# Shaping a minibinder against a bacterial lysozyme

The target is a lysozyme from *Pseudoalteromonas rubra*. All structures and binding effects described here come from computation, not from laboratory measurement.

Target sequence: MNQAGESVREIYRSFGVYTSSDKVVDFIKGWEGFKASPYKVLNSDGEPTGKWTVGYGHEISNEEYLSGSYNNITEERAMGLLMSDIAAAEVRVNRFISINGGTTLNQNQYDALVSLSMNSGYIERFPNLSSNFSQANHGGVAFEFLDITNGGLSGLVKRRAAEYNMYLNGDYSGRP

Starting binder: MSARRSRRSSRGFDEYTPEELEAIKEAFKEFYEELKKNNPESAKAFLEHFKAGANNPDLSPSARRHARWLREKLKAA

Backbone model:
């Protein structure tokens, strides 16, 4: 019966699988900001990457950009894209947890990892993050966020600091 | 600007150039000043975490140096 009227995320919560809180959804919205039309993604040197972003940090291909289907999107559509992207980040974080042993996270620790993965992709590629996580050294995990800044890009430094504060203090108030 | 993606591997604190350290310091100070305005109790805890980190034997030596450095730079603010 459950599946009638319940989302996949609600089913996961019923079985004790981690899921993102509404607080981290609002946090990510604040950091990504809303863009109704696509804008170019820049690398750490300030150069275009050939990728585009729209809504709340939703990445689109050049083909999707040229189609015009992402011009002047509503906030409602942007929220749908955001929730899909968060679900993908949850998959990546759950994989990270599985690879590195154990499910010893509280909600704000999980949320911070989801936010990091939204911005950084597959987080197991950060070896010090993986090493500290597998040792349950949560102070070390939080500190590894601070080094994920593409060489000190101001926006990334601030975002990682906010995620650090979420991980250790449960404080979701950090904003750009 | 707020939607930038991080795709590179991380670099440890000891690997930053002086120019990168200056940029990191300025960004942390800006974040901390906004945090103090918007949530002063959280800002106090944030600073205390760097003090705790500087003395935390479970952190790597590099991470302890990083925490100490940040604490020093934010205290001056």

The binder has 77 residues, so higher numbers always belong to the target, and lower ones here refer to the binder unless stated otherwise. It consists of an arginine-rich N-terminal loop and three helices. The loop reaches toward target N119, R125 and D147. Helix 1 lies along V157, K158 and A161, helix 2 crosses Y164 and N165, and helix 3 meets F143 and L146.

Each step alters the incumbent, the best design so far, and is compared with it.

## Step 1: S2G, E20G, F46Y and D58M

S2 hydrogen-bonds to the backbone of target E32, and E20 rests against G151. F46 covers A161, Y164 and N165, while the backbone of D58 bonds to N137.

Together, the changes are predicted to weaken binding greatly, and no reliable binding position emerges. Glycine may loosen helix 1, or the tyrosine hydroxyl may fit poorly, but the effects cannot be separated.

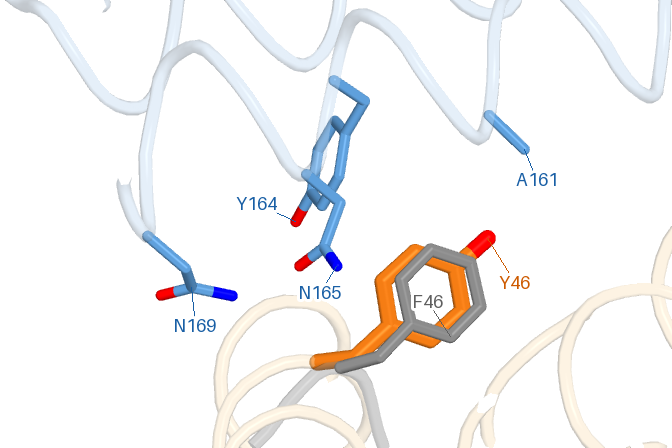
F46Y beside target A161, Y164, N165 and N169, with the old side chain gray, the new one orange and target residues blue. In every panel, a dashed line is a polar contact in that particular model; only those that persist from model to model count as bonds in the text.

## Step 2: R8D and H49Q

In the loop, R8 hydrogen-bonds to target S44 and, through its backbone, to R125. On helix 2, H49 lies against Y164 and L168 and bonds to N169.

The modelled interaction gets stronger, and this design becomes the incumbent. Q49 preserves the histidine's contacts and sits more closely against N169. D8 only grazes R125, though removing a positive charge near that arginine may help. Either change could be responsible.

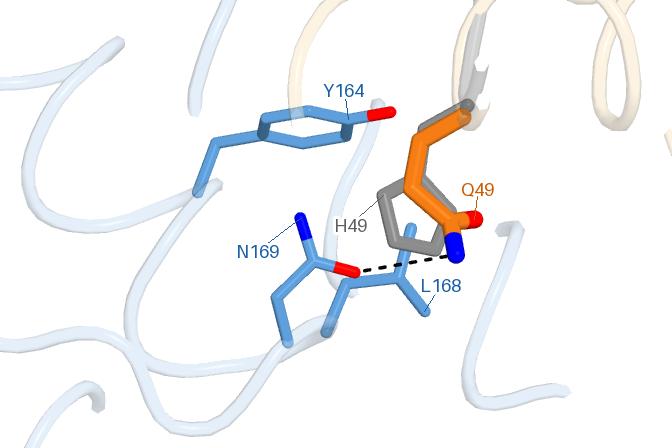
H49Q with target Y164, L168 and N169.

## Step 3: F13A and A23T

Both residues are at the fringe: loop residue F13 brushes D147, and A23 on helix 1 brushes G152.

The pair is predicted to be severely damaging. Neither replacement keeps a lasting contact, and Y16 loses its hydrogen bond to D147. F13 may help organize the loop, since the direct contacts explain little.

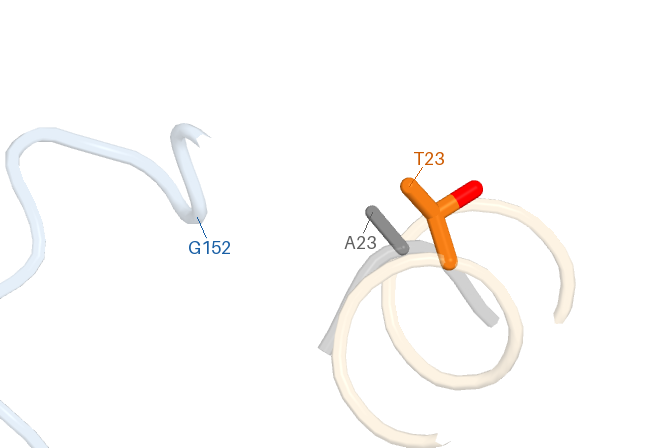
A23T near target G152.

## Step 4: S42A and G53F

On helix 2, S42 hydrogen-bonds to N165, D171 and S173, whereas G53 hardly reaches F143.

The modelled interface improves, and both changes are carried forward. A42 gives up the serine's bonds, but F53 spreads across G139, F143, Y164 and L168. Its ring probably buries a hydrophobic patch that glycine leaves uncovered, although it is not tested alone.

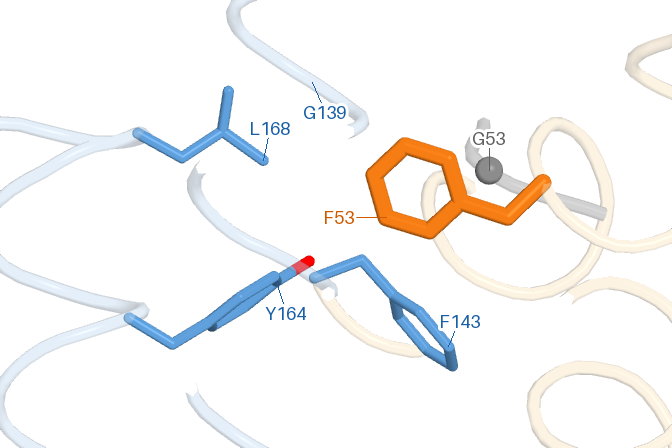
G53F among target G139, F143, Y164 and L168.

## Step 5: R5V, S9D, A23N and A63V

R5 now has no persistent partner, S9 leans on N150, A23 skims G152, and A63 on helix 3 touches F143.

This combination is predicted to destabilize the complex substantially. The binder shifts: V5 settles against S120, I148 and L156, and the D9 backbone bonds to R125. N23 remains peripheral and V63 still meets F143. However, the F28–A161 and E30–K158 packing and the Y16–D147 bond disappear, suggesting that the loop gains at the expense of helix 1.

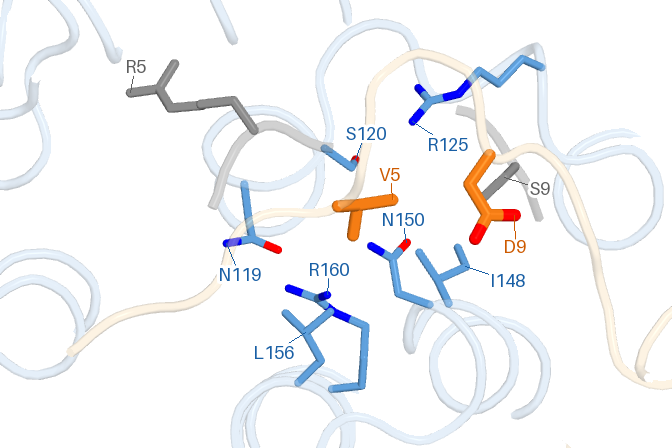
R5V and S9D near target N119, S120, R125, I148, N150, L156 and R160, with the old binder laid onto the new pose.

## Step 6: Y16K and A42S

Loop residue Y16 hydrogen-bonds to D147, and A42 has no regular contact with the target.

Predicted binding weakens, even though K16 forms a salt bridge with D147 and S42 recovers bonds to N165 and D171. Exposed polar pairs compete with water and may not compensate for losing the tyrosine ring.

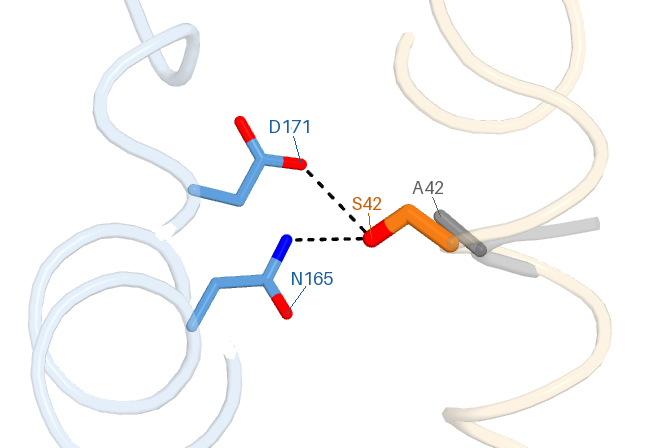
A42S beside target N165 and D171.

## Step 7: R7K and F50Y

R7 makes glancing contact with N150. F50, on helix 2, nestles among F143, L146 and Y164.

The modelled interface deteriorates sharply, leaving the binder's placement uncertain. The likelier cause is a hydroxyl forced into a close-fitting hydrophobic site, though R7K may contribute.

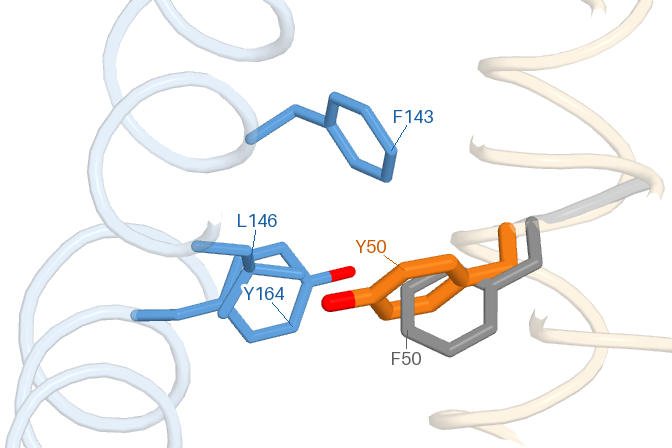
F50Y with target F143, L146 and Y164, the variant laid onto the earlier design's pose.

## Step 8: D8R and Q49F

In the incumbent, D8 forms a salt bridge with R125. Q49 hydrogen-bonds to Y164 and N169 while lying against L168.

The changes are predicted to be highly damaging, and no convincing complex forms. Arginine would replace charge attraction with repulsion, and phenylalanine cannot make the glutamine's hydrogen bonds. The starting design docks with R8, which casts some suspicion on F49.

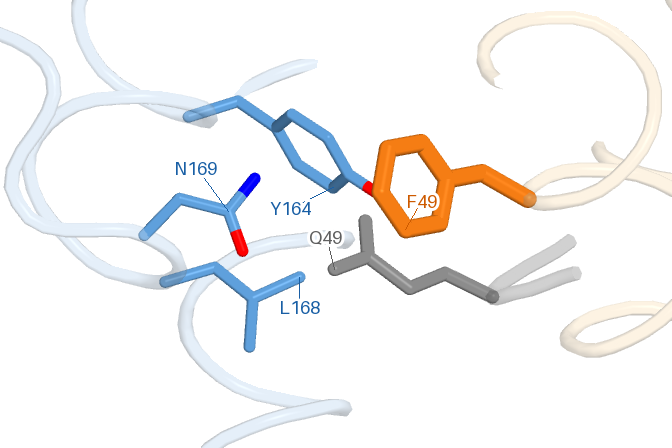
Q49F beside target Y164, L168 and N169.

## Step 9: S9G, S10W, A23K and F46M

S9 touches N150 and S10 touches F126. A23 just reaches G152, and F46 rests on Y164 and N165.

This set is predicted to strengthen binding and becomes the incumbent. W10 covers F126, P127 and D147 and hydrogen-bonds to E144. The G9 backbone pairs with those of T149 and N150, and the R11 backbone with that of D147. M46 retains Y164, while K23 finds no stable partner. Plausibly, glycine lets the loop lie close and tryptophan anchors it, but neither is isolated.

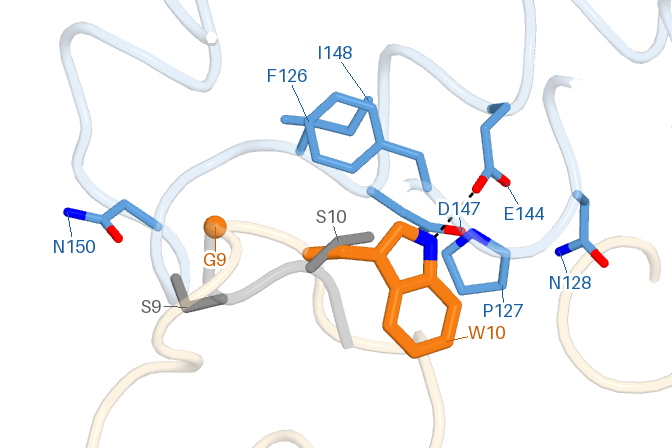
S9G and S10W with target F126, P127, N128, E144, D147, I148 and N150.

## Step 10: R5S and H66K

R5 remains unengaged. H66, on helix 3, lies against F143 and L146 and hydrogen-bonds to D147.

The substitutions are predicted to be tolerated, with little net effect, so the incumbent stays. S5 brushes R125. K66 forms a salt bridge with D147 and bonds to the F143 backbone, but the F53–L168 and A63–F143 contacts lapse. Polar gains may simply offset lost packing.

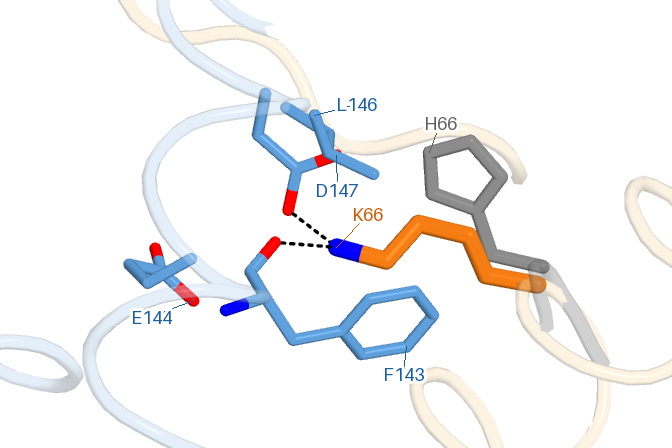
H66K among target F143, E144, L146 and D147.

## Step 11: A45V and A63E

A45 on helix 2 lightly touches N169, and A63 sits against F143.

Here the modelled interaction gets weaker. V45 stays marginal. E63 hydrogen-bonds to N132 but brings its negative charge close to E144, which loses its bond to W10. Some of the loop's backbone bonds also vanish. Charge repulsion is a reasonable explanation.

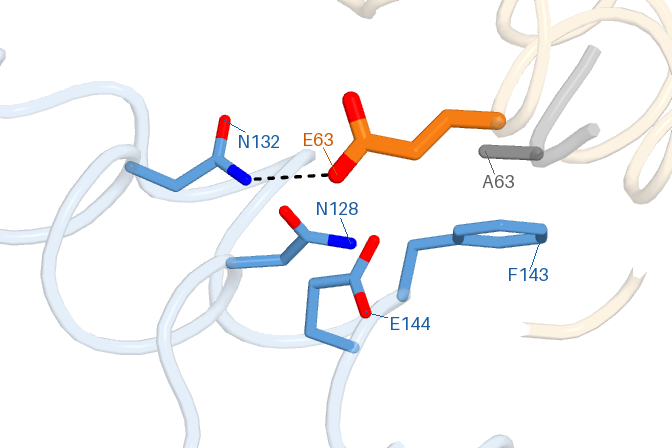
A63E near target N128, N132, F143 and E144.

## Step 12: F31L and N38S

On helix 1, F31 spans K158, A161 and A162, while N38 scarcely contacts S173.

A large loss of binding is predicted, with no dependable docking arrangement. The two target alanines offer a shallow surface that a broad ring may cover better than leucine, though N38S could also matter.

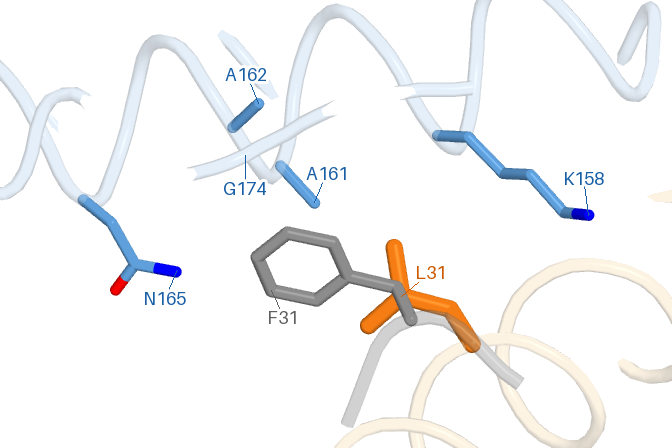
F31L with target K158, A161, A162, N165 and G174.

## Step 13: R4E, G9K, E20S and F31L

R4 has no consistent partner, and E20 grazes G151. G9 makes backbone bonds to T149 and N150, and F31 covers K158, A161 and A162.

The changes are predicted to destabilize the complex severely, and the binder finds no well-defined position. This repeat with different companions strengthens the case against F31L, although lysine at position 9 could also disturb the loop.

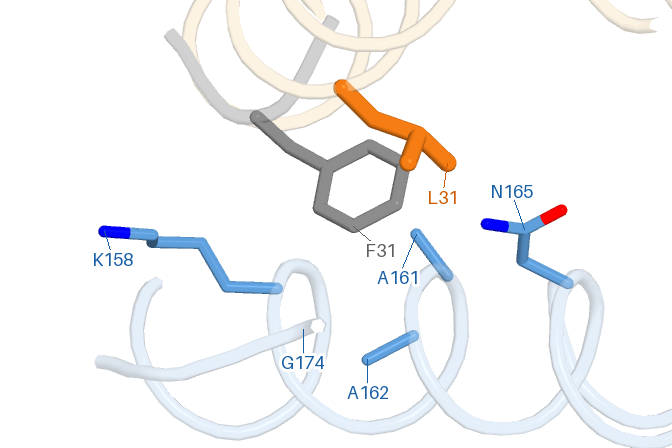
F31L in this variant, beside target K158, A161, A162, N165 and G174.

## Step 14: F50L and A67T

F50 contacts F143, L146 and Y164, and A67 on helix 3 also lies against F143.

The modelled interface deteriorates markedly. L50 no longer holds on to the target, T67 only skims F143, and the backbone bonds of D8 and G9 are lost. Taken with step 7, this suggests that position 50 needs both the reach and the nonpolar character of phenylalanine, though threonine may also disrupt packing.

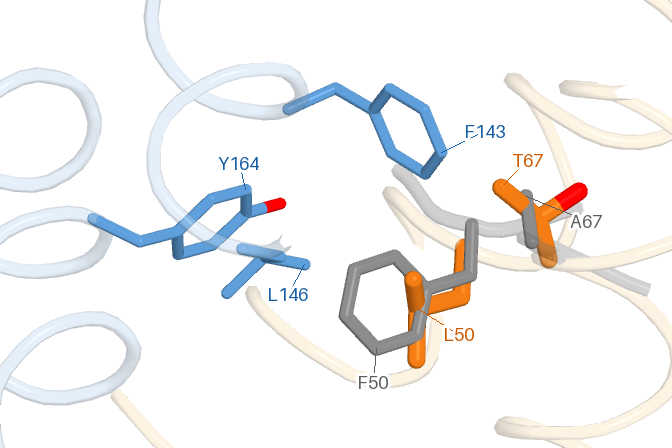
F50L and A67T with target F143, L146 and Y164.

## Step 15: L35Q and A45T

L35 on helix 1 sits loosely beside N165, D171 and S173, and A45 brushes N169.

Predicted binding is essentially unchanged, and the incumbent is retained. Q35 gains a hydrogen bond to N165, while T45 remains peripheral. Y16 regains its bond to D147, but G9 and W10 lose hydrogen bonds, so the effects may cancel.

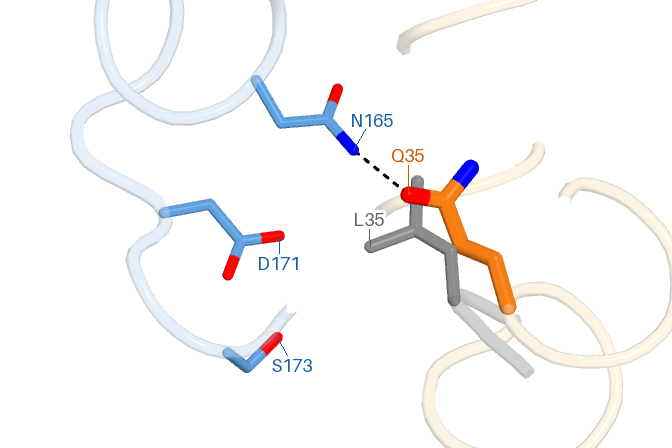
L35Q near target N165, D171 and S173.

## The resulting design

The best design is that of step 9, carrying R8D, S9G, S10W, A23K, S42A, F46M, H49Q and G53F. It is predicted to bind far more strongly than the starting design, with a confidently modelled interface.

Final binder: MSARRSRDGWRGFDEYTPEELEKIKEAFKEFYEELKKNNPEAAKAMLEQFKAFANNPDLSPSARRHARWLREKLKAA

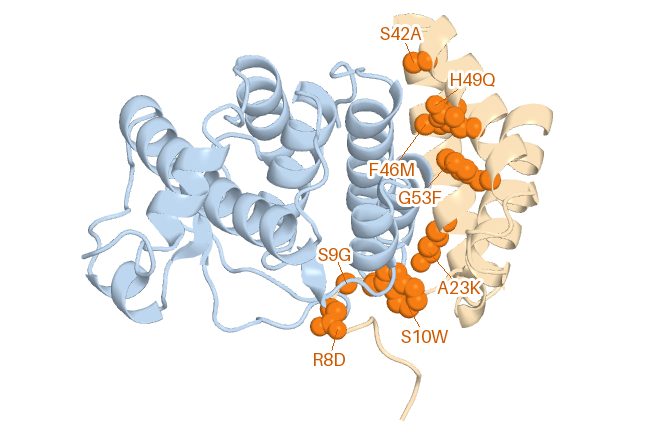
The whole final complex, with the target pale blue, the binder pale orange and side chains that differ from the start as orange spheres.

## What this target wants from a binder

Because the changes come in groups, preferences at single positions are inferences. The predictions favor hydrophobic coverage of target F143, L146, Y164 and L168, chiefly by phenylalanines at binder positions 50 and 53, with small alanines at 63 and 67 beside F143. Along V157 to A162, they favor keeping F31, supported by I24, A27, F28 and the E30–K158 salt bridge.

At the edges, the favored arrangement has a hydrogen-bonding glutamine at 49, an aspartate at 8 near R125, a glycine at 9 for backbone pairing, and a tryptophan at 10 over F126 and P127. F13 and Y16 appear worth keeping, while positions 35 and 66 seem more forgiving.

The predictions argue against leucine at 31 or 50, tyrosine at 50, phenylalanine at 49 and a negative charge next to E144. Extra hydrogen bonds or salt bridges bring no predicted benefit when they come at the cost of established packing.